The nanobody covered a patch of a nucleotidyltransferase domain-containing protein from an Omnitrophica bacterium, made up of a strand near the C-terminus, the N-terminal helix on one side, and short helices and loops on the other. Structure-based predictions supplied every pose and binding effect described here, and none was measured.

Target sequence: MVKTKPQLRAIVKRLVAQLEEKSIFVQKLILFGSYVTGKAEEYSDMDIAVISDSFRGKGILKRQELLGEALYSLGEPIEALGYTVSEYRNIKPASFLSEIISSGKVIYSKN

Starting nanobody sequence: DVQLQASGGGSVQAGGSLRLSCVASQNVIINALVGWYRQVPGSQRERVALIDGDFTNYAGSVEGRFTISRDNAKNSIYLQMNNLKPEDSAVYYCRADFWDDYWGQGTQVTVSS

Backbone model:
Amino acid sequence: MVKTKPQLRAIVKRLVAQLEEKSIFVQKLILFGSYVTGKAEEYSDMDIAVISDSFRGKGILKRQELLGEALYSLGEPIEALGYTVSEYRNIKPASFLSEIISSGKVIYSKN
Amino acid sequence: DVQLQASGGGSVQAGGSLRLSCVASQNVIINALVGWYRQVPGSQRERVALIDGDFTNYAGSVEGRFTISRDNAKNSIYLQMNNLKPEDSAVYYCRADFWDDYWGQGTQVTVSS
């Protein structure tokens, strides 16, 4: 089932809590992919970029491992990508993060 | 329905300046990722500048020439454009994004050599 806005808000709340339990302190979440383009179907994953200083000094494999541990218990079909705050602030041209920011939808922002 | 109203575009000679303004009809820019984008017909919309809290980011082609700012009390977003070049000619769109993604209707900037 394609998630409604209230359902997404509830999922975001649980996601942030699960990430914090794994010591991933979220600065921003950005929804991208089919949920933003309007092409989401009943079984579509939610594509979420997680902006966090907790990824500082960690490579892609370690970020994916940490995200997978947090997402496992959530029970929602989420695909997550982890970015540092520095990467978010210094957006590289033609990067995937640049595309996510330009076409995505901010669904959580700390302060 | 919420609208962002962009204005301040026009024609200017190379080396000139323009200041774009974008006014929201409701308070939707507080806590939002705010930005200016531009588009030339037949091309994809490109990011020009973003502001998010205390942090700003600029496309390399405009860094040092353009300044983004916002005034939350006036529901307004601005782009000061200095030392304009013909390649800056485009329709400029403002954006405010937090849960709801709002875009202005655009304002044309034309820079003649």

Residues are numbered sequentially along each chain, not by an antibody scheme. At the start, the binder's CDR3 ran along the target strand, with Asp97 and Phe98 against target Val106. Binder Trp99 reached the N-terminal helix, and Asp100 formed a salt bridge with target Lys5. From CDR1, Leu33 also touched Val106, while CDR2 met target Lys28, Tyr88, Arg89 and Ile91. Each design mutated the parent, meaning the best binder up to that point.

The first design, p.Phe98Pro, scored far below the parent. The binder's Phe98 had rested against target Val106 and Tyr108, but with proline the model could not place the nanobody reliably. Proline removes the aromatic ring and restricts the backbone, either of which could have unsettled a loop lying along a strand.

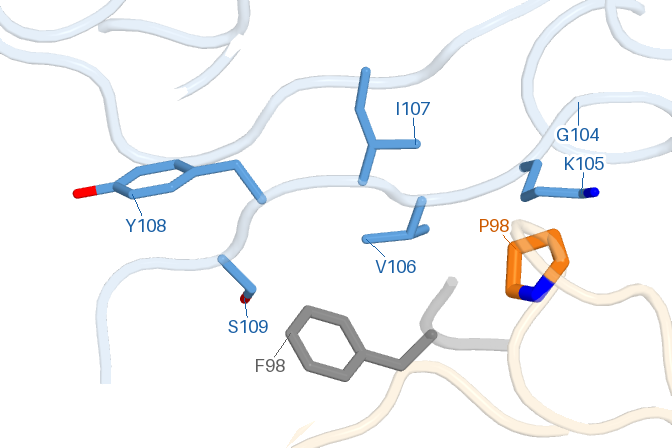
The p.Phe98Pro variant is laid onto the parent's pose near target Val106 and Tyr108, with the old side chain gray, the new one orange and target residues blue. These views use one predicted model apiece and draw its polar contacts as dashes; the text goes by what most predictions agree on, which may be fewer bonds.

Combining p.Asn31Asp with p.Phe98Leu made binding much less likely, by the model, and left no dependable pose. Binder Asn31 in CDR1 had made no consistent target contact. Leucine kept position 98 hydrophobic but lacked a flat ring to lay against target Val106 and Tyr108. That loss was a plausible cause, although the added charge at 31 could not be excluded.

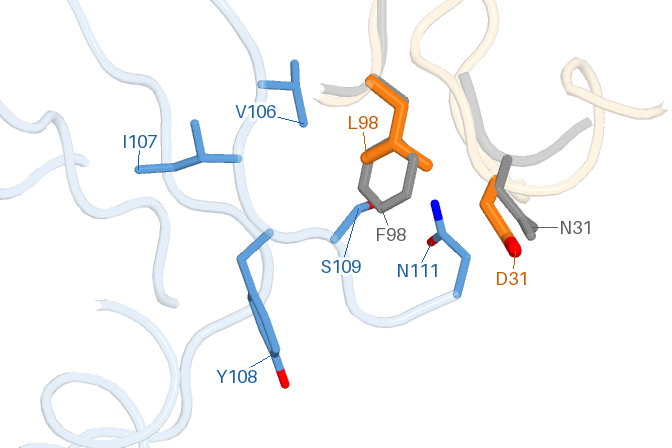
Binder p.Phe98Leu and p.Asn31Asp are shown near target Val106, Tyr108, Ser109 and Asn111.

Together, the CDR3 mutations p.Asp97Asn, p.Phe98Tyr and p.Asp101Asn were expected to enhance affinity, and this design became the parent. Binder Asn97 kept the aspartate's packing on target Lys105 and Val106 and its hydrogen bond to the Val106 backbone, and added a bond to the Gly104 backbone. Binder Asn101 also bonded to that glycine, which Asp101 had only grazed. The binder's Tyr98 stayed on Val106 but not Tyr108, and its Arg95 settled against target Ser102. Unlike aspartate, asparagine can donate hydrogen bonds to backbone carbonyls, which probably suited this stretch, though no mutation could be credited individually.

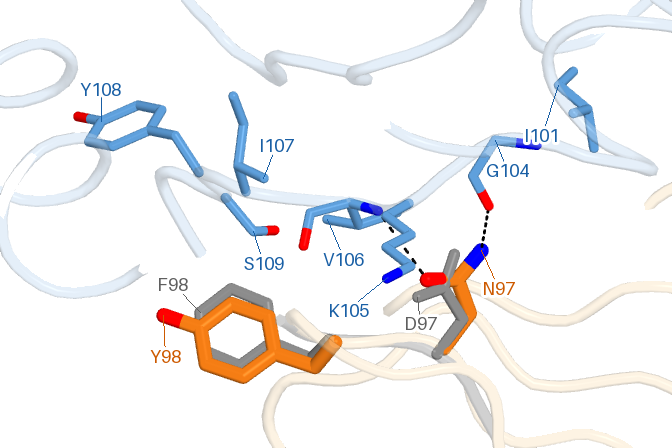
Binder p.Asp97Asn and p.Phe98Tyr are shown beside the target segment from Gly104 to Ser109.

The pair p.Asn57Asp and p.Trp99Phe ranked lower than this new parent. In CDR2, Asp57 lost the asparagine's hydrogen bond to the target's Arg89 backbone and only brushed Ile91. Binder Phe99 retained target Leu8, Arg9, Ile107 and the main-chain pairing with Val106, but gave up Lys5, Val12 and the bond to the Ile107 backbone. Both mutations removed a side-chain hydrogen-bond donor, and a new bond from binder Arg47 to target Ser102 apparently did not compensate.

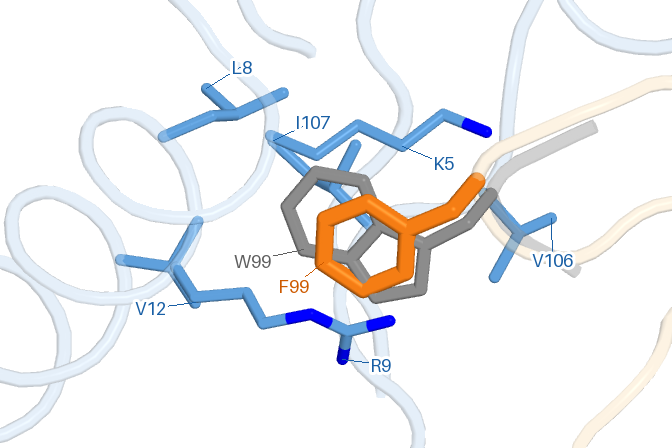
Binder p.Trp99Phe is shown among target Lys5, Leu8, Arg9, Val12 and Ile107.

A design carrying p.Asn97Asp, p.Trp99Phe and p.Asn101Asp was greatly inferior by the score. It yielded no trustworthy pose, so its contacts could not be read. Restoring both aspartates removed the amides that had bonded to target Gly104, while the smaller ring offered less surface to the N-terminal helix, and these costs may have added up.

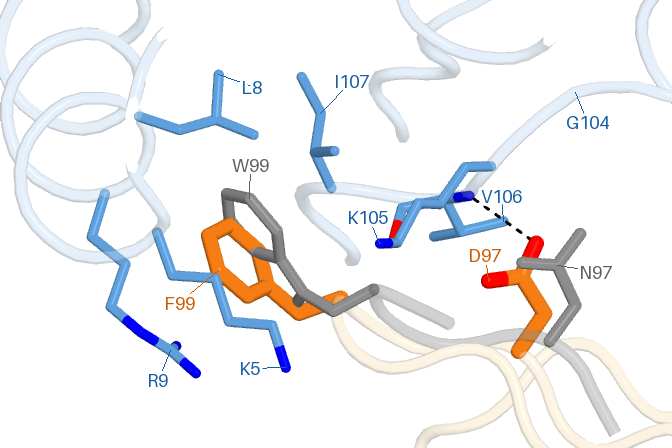
Binder p.Trp99Phe and p.Asn97Asp are shown with target Leu8, Arg9 and Gly104 to Ile107.

On its own, p.Asp52Glu was expected to reduce affinity. Like the aspartate, Glu52 in CDR2 formed a salt bridge with target Lys28 and a hydrogen bond with Tyr88, so the contacts did not explain the drop. The longer side chain may have reached the same partners less comfortably.

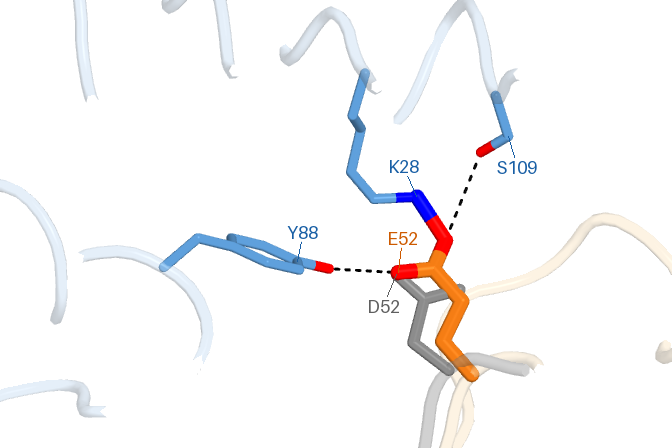
Binder p.Asp52Glu is shown with target Lys28, Tyr88 and Ser109.

With p.Arg95Glu and p.Asp100Asn, the nanobody scored above the parent, and both mutations were carried forward. Binder Arg95 had bonded to the backbone of target Ile101, Ser102 and Gly104, whereas Glu95 made no lasting contact. Binder Asn100 replaced the salt bridge to target Lys5 with a hydrogen bond. Elsewhere, the binder's Arg47 bonded to target Ser102 and its Tyr98 gained Tyr108. The loop may have seated better overall, but the share of each mutation remained unknown.

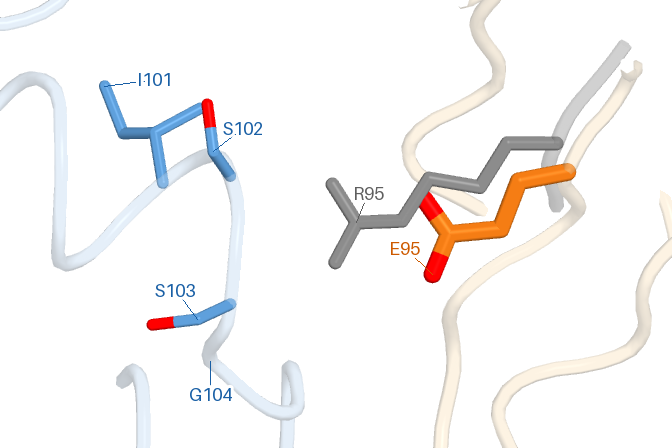
Binder p.Arg95Glu is shown beside target Ile101, Ser102, Ser103 and Gly104.

Pairing p.Leu33Ile with p.Trp99Phe gave a design that ranked far lower. Binder Ile33 touched target Lys28 and Tyr88 in addition to Val106. At binder position 99, however, phenylalanine kept only Arg9, Ile107 and the main-chain bond to Val106, and binder Asn57 lost its bond to the target's Arg89 backbone. A poorer fit against the helix was one likely cost, and the branched isoleucine may also have disturbed neighboring CDR2.

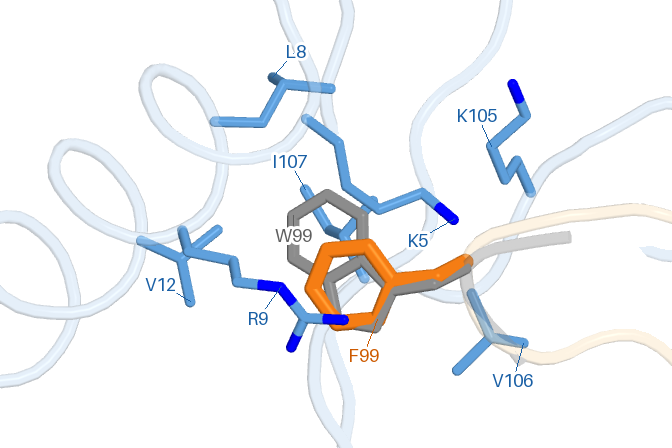
Binder p.Trp99Phe is shown between target Leu8, Arg9 and Val12 and the strand bearing Val106 and Ile107.

The single mutation p.Asn100Lys was expected to reduce affinity sharply. The binder's hydrogen bond to target Lys5 disappeared, Lys100 found no steady partner, and binder Tyr98 came away from target Tyr108. Aspartate and asparagine could both accept a hydrogen bond from Lys5, whereas another lysine could not and was probably repelled.

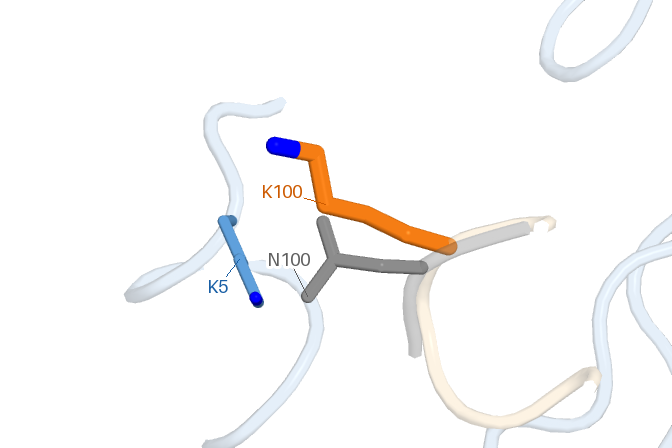
Binder p.Asn100Lys is shown with target Lys5.

In CDR1, p.Val34Leu proved superior by the score and was kept in the parent. Neither valine nor leucine contacted the target consistently, so the interface offered no direct explanation. The larger side chain may have improved packing within the nanobody and steadied the adjacent Leu33.

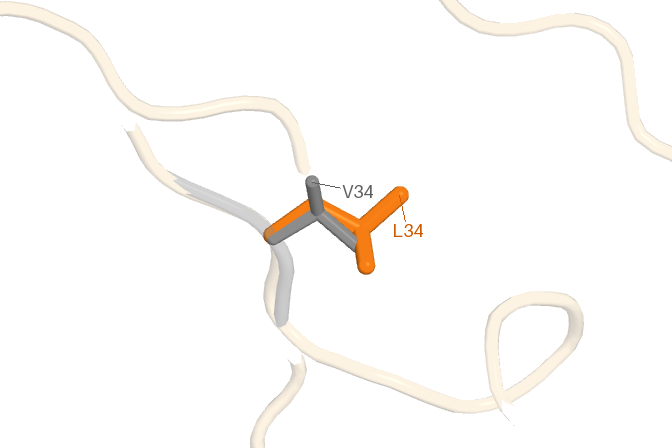
Binder p.Val34Leu is shown with no target residue close enough to be drawn.

Reverting one position with p.Asn97Asp left the nanobody far less likely to bind, by the model. Binder Asp97 no longer held the target strand from Gly104 to Val106, and binder Asn100 lost target Lys5. This isolated the value of the amide in this parent. Aspartate had contacted the strand in the starting design, when binder position 95 was arginine, so the nearby negative charge of Glu95 may have made it harder to accommodate.

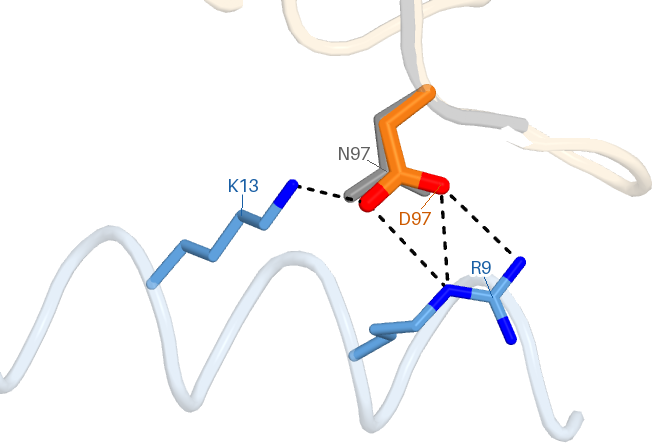
For p.Asn97Asp, the parent is laid onto the variant's pose, with target Arg9 and Lys13 drawn.

The combination of p.Leu33Arg, p.Phe55Leu and p.Tyr98Gly scored far below the parent, and no convincing complex emerged. Binder Leu33 and Tyr98 had both covered target Val106, while Phe55 in CDR2 had lain against target Tyr88 and Arg89. Putting a charge beside the valine and removing both rings presumably stripped away much of the nonpolar fit.

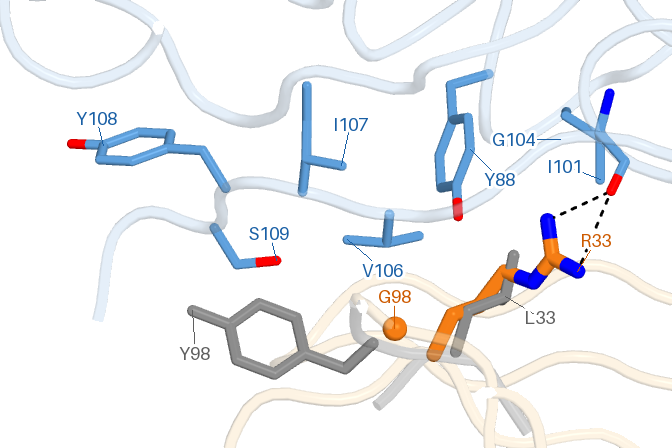
Binder p.Leu33Arg and p.Tyr98Gly are shown around target Tyr88, Val106 and Tyr108.

Introducing p.Leu33Tyr, p.Leu50Pro and p.Tyr98Asn also produced a much lower rank, with the pose again uncertain. Tyrosine might have crowded target Val106, and asparagine offered little nonpolar surface to Val106 and Tyr108. Binder Leu50 had only skimmed target Ile91 and Ile101, but proline there could have distorted the strand leading into CDR2. These possibilities could not be separated.

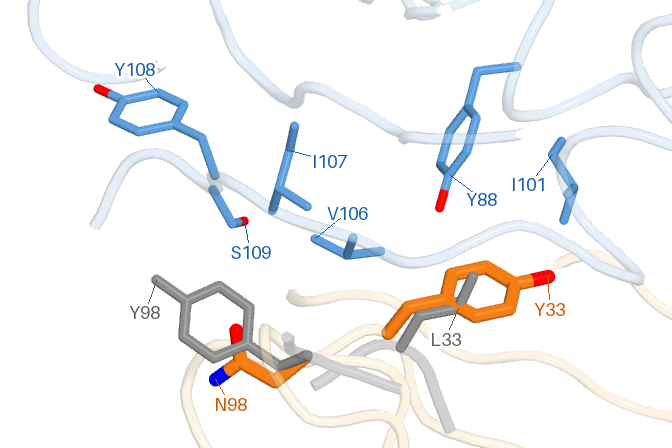
Binder p.Leu33Tyr and p.Tyr98Asn are shown near target Ile101, Val106 and Tyr108.

A large loss of affinity was expected from p.Leu33Gly, p.Asp52Gln and p.Asn97Ser, which together shifted the pose. Binder Gly33 and Ser97 hardly reached target Val106, and the backbone bonds made by Asn97 were gone. Binder Gln52 still bonded to target Tyr88 and now touched Ile101 and Val106, but lacked the salt bridge to Lys28. The binder's Asn31 found target Ser109, while its Arg47 traded bonds with target Ser98 and the Ser102 side chain for one to the Ser102 backbone. The new contacts seemed poor substitutes for the old.

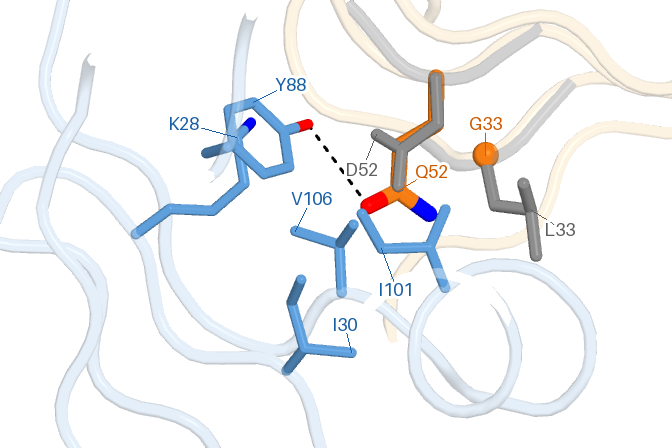
For p.Asp52Gln and p.Leu33Gly, the parent is laid onto the variant's pose near target Lys28, Tyr88, Ile101 and Val106.

The design with p.Asp52Gly, p.Asn100Lys and p.Asn101Ser was markedly inferior by the score and could not be positioned with confidence. Glycine removed the binder's acidic partner for target Lys28 and Tyr88, and serine shortened the side chain that had reached target Gly104. Because Lys100 alone had already been very costly, the result said little about the other two.

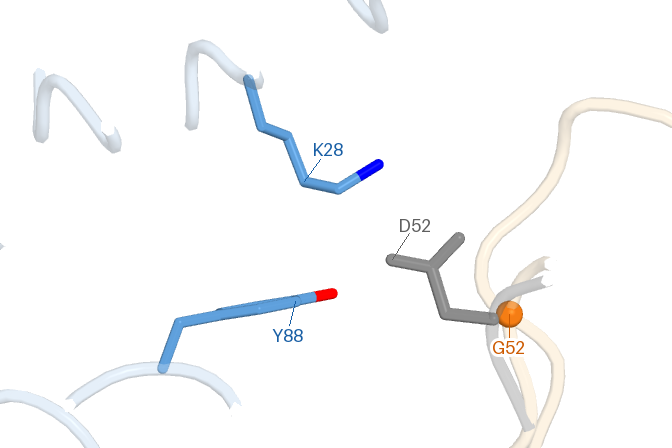
The p.Asp52Gly variant is laid onto the parent's pose beside target Lys28 and Tyr88.

Removing the indole with p.Trp99Gly gave a design that ranked lower than the parent. Binder Gly99 preserved the main-chain hydrogen bond with target Val106 but lost all packing on Lys5, Leu8, Arg9, Val12 and Ile107, along with the bond to the Ile107 backbone. Binder Tyr98 picked up target Ser109. The surviving backbone pairing may have limited the damage, and the steeper falls in two of the Phe99 designs probably owed something to their accompanying mutations.

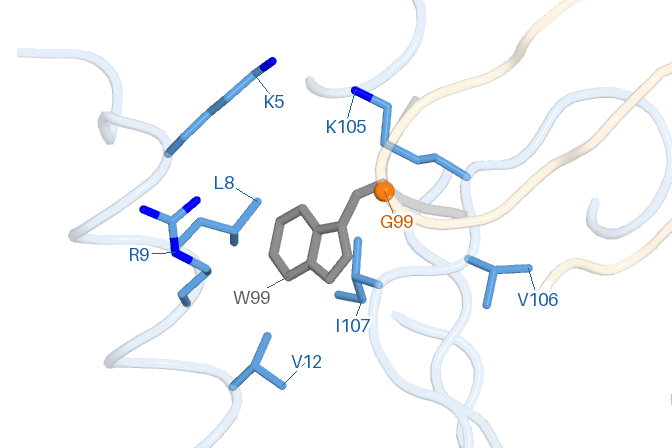
Binder p.Trp99Gly is shown among target Lys5, Leu8, Arg9, Val12, Val106 and Ile107.

The best design overall carried p.Val34Leu, p.Arg95Glu, p.Asp97Asn, p.Phe98Tyr, p.Asp100Asn and p.Asp101Asn. It ranked far higher than the starting nanobody, and its interface was predicted with confidence.

Final nanobody sequence: DVQLQASGGGSVQAGGSLRLSCVASQNVIINALLGWYRQVPGSQRERVALIDGDFTNYAGSVEGRFTISRDNAKNSIYLQMNNLKPEDSAVYYCEANYWNNYWGQGTQVTVSS

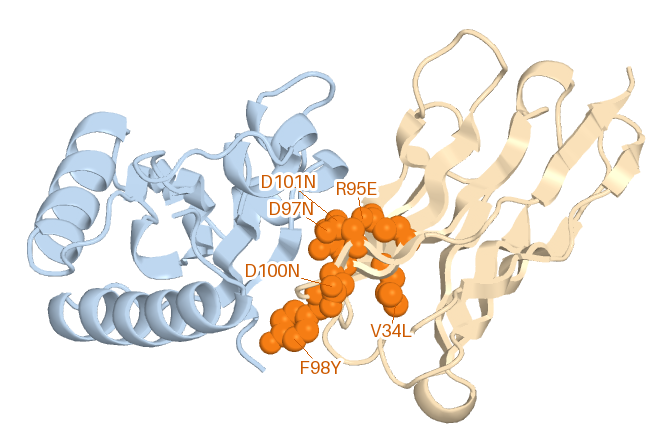
The final complex is shown with the target pale blue, the binder pale orange and side chains that differ from the start as orange spheres.

The predictions favored a binder whose CDR3 followed the target strand from Gly104 to Tyr108. That meant asparagines at binder positions 97 and 101 to bond with the target backbone, an aromatic ring at 98 over Val106 and Tyr108, tryptophan at 99 between Ile107 and the N-terminal helix, and a hydrogen-bond acceptor at 100 facing Lys5. Around this core, binder Leu33 covered target Val106, the short acidic Asp52 engaged Lys28 and Tyr88, Phe55 and Asn57 lay against Tyr88, Arg89 and Ile91, and framework Arg47 bonded to Ser98 and Ser102. Leucine was preferred at binder position 34 without touching the target, while Glu95 was supported only in combination with Asn100.

Single mutations argued against proline at binder position 98, glycine at 99, lysine at 100, glutamate at 52 and, in the final background, aspartate at 97. Other nonaromatic residues at 98, phenylalanine at 99 and replacements for Leu33 appeared only in combinations, all of which the predictions disfavored.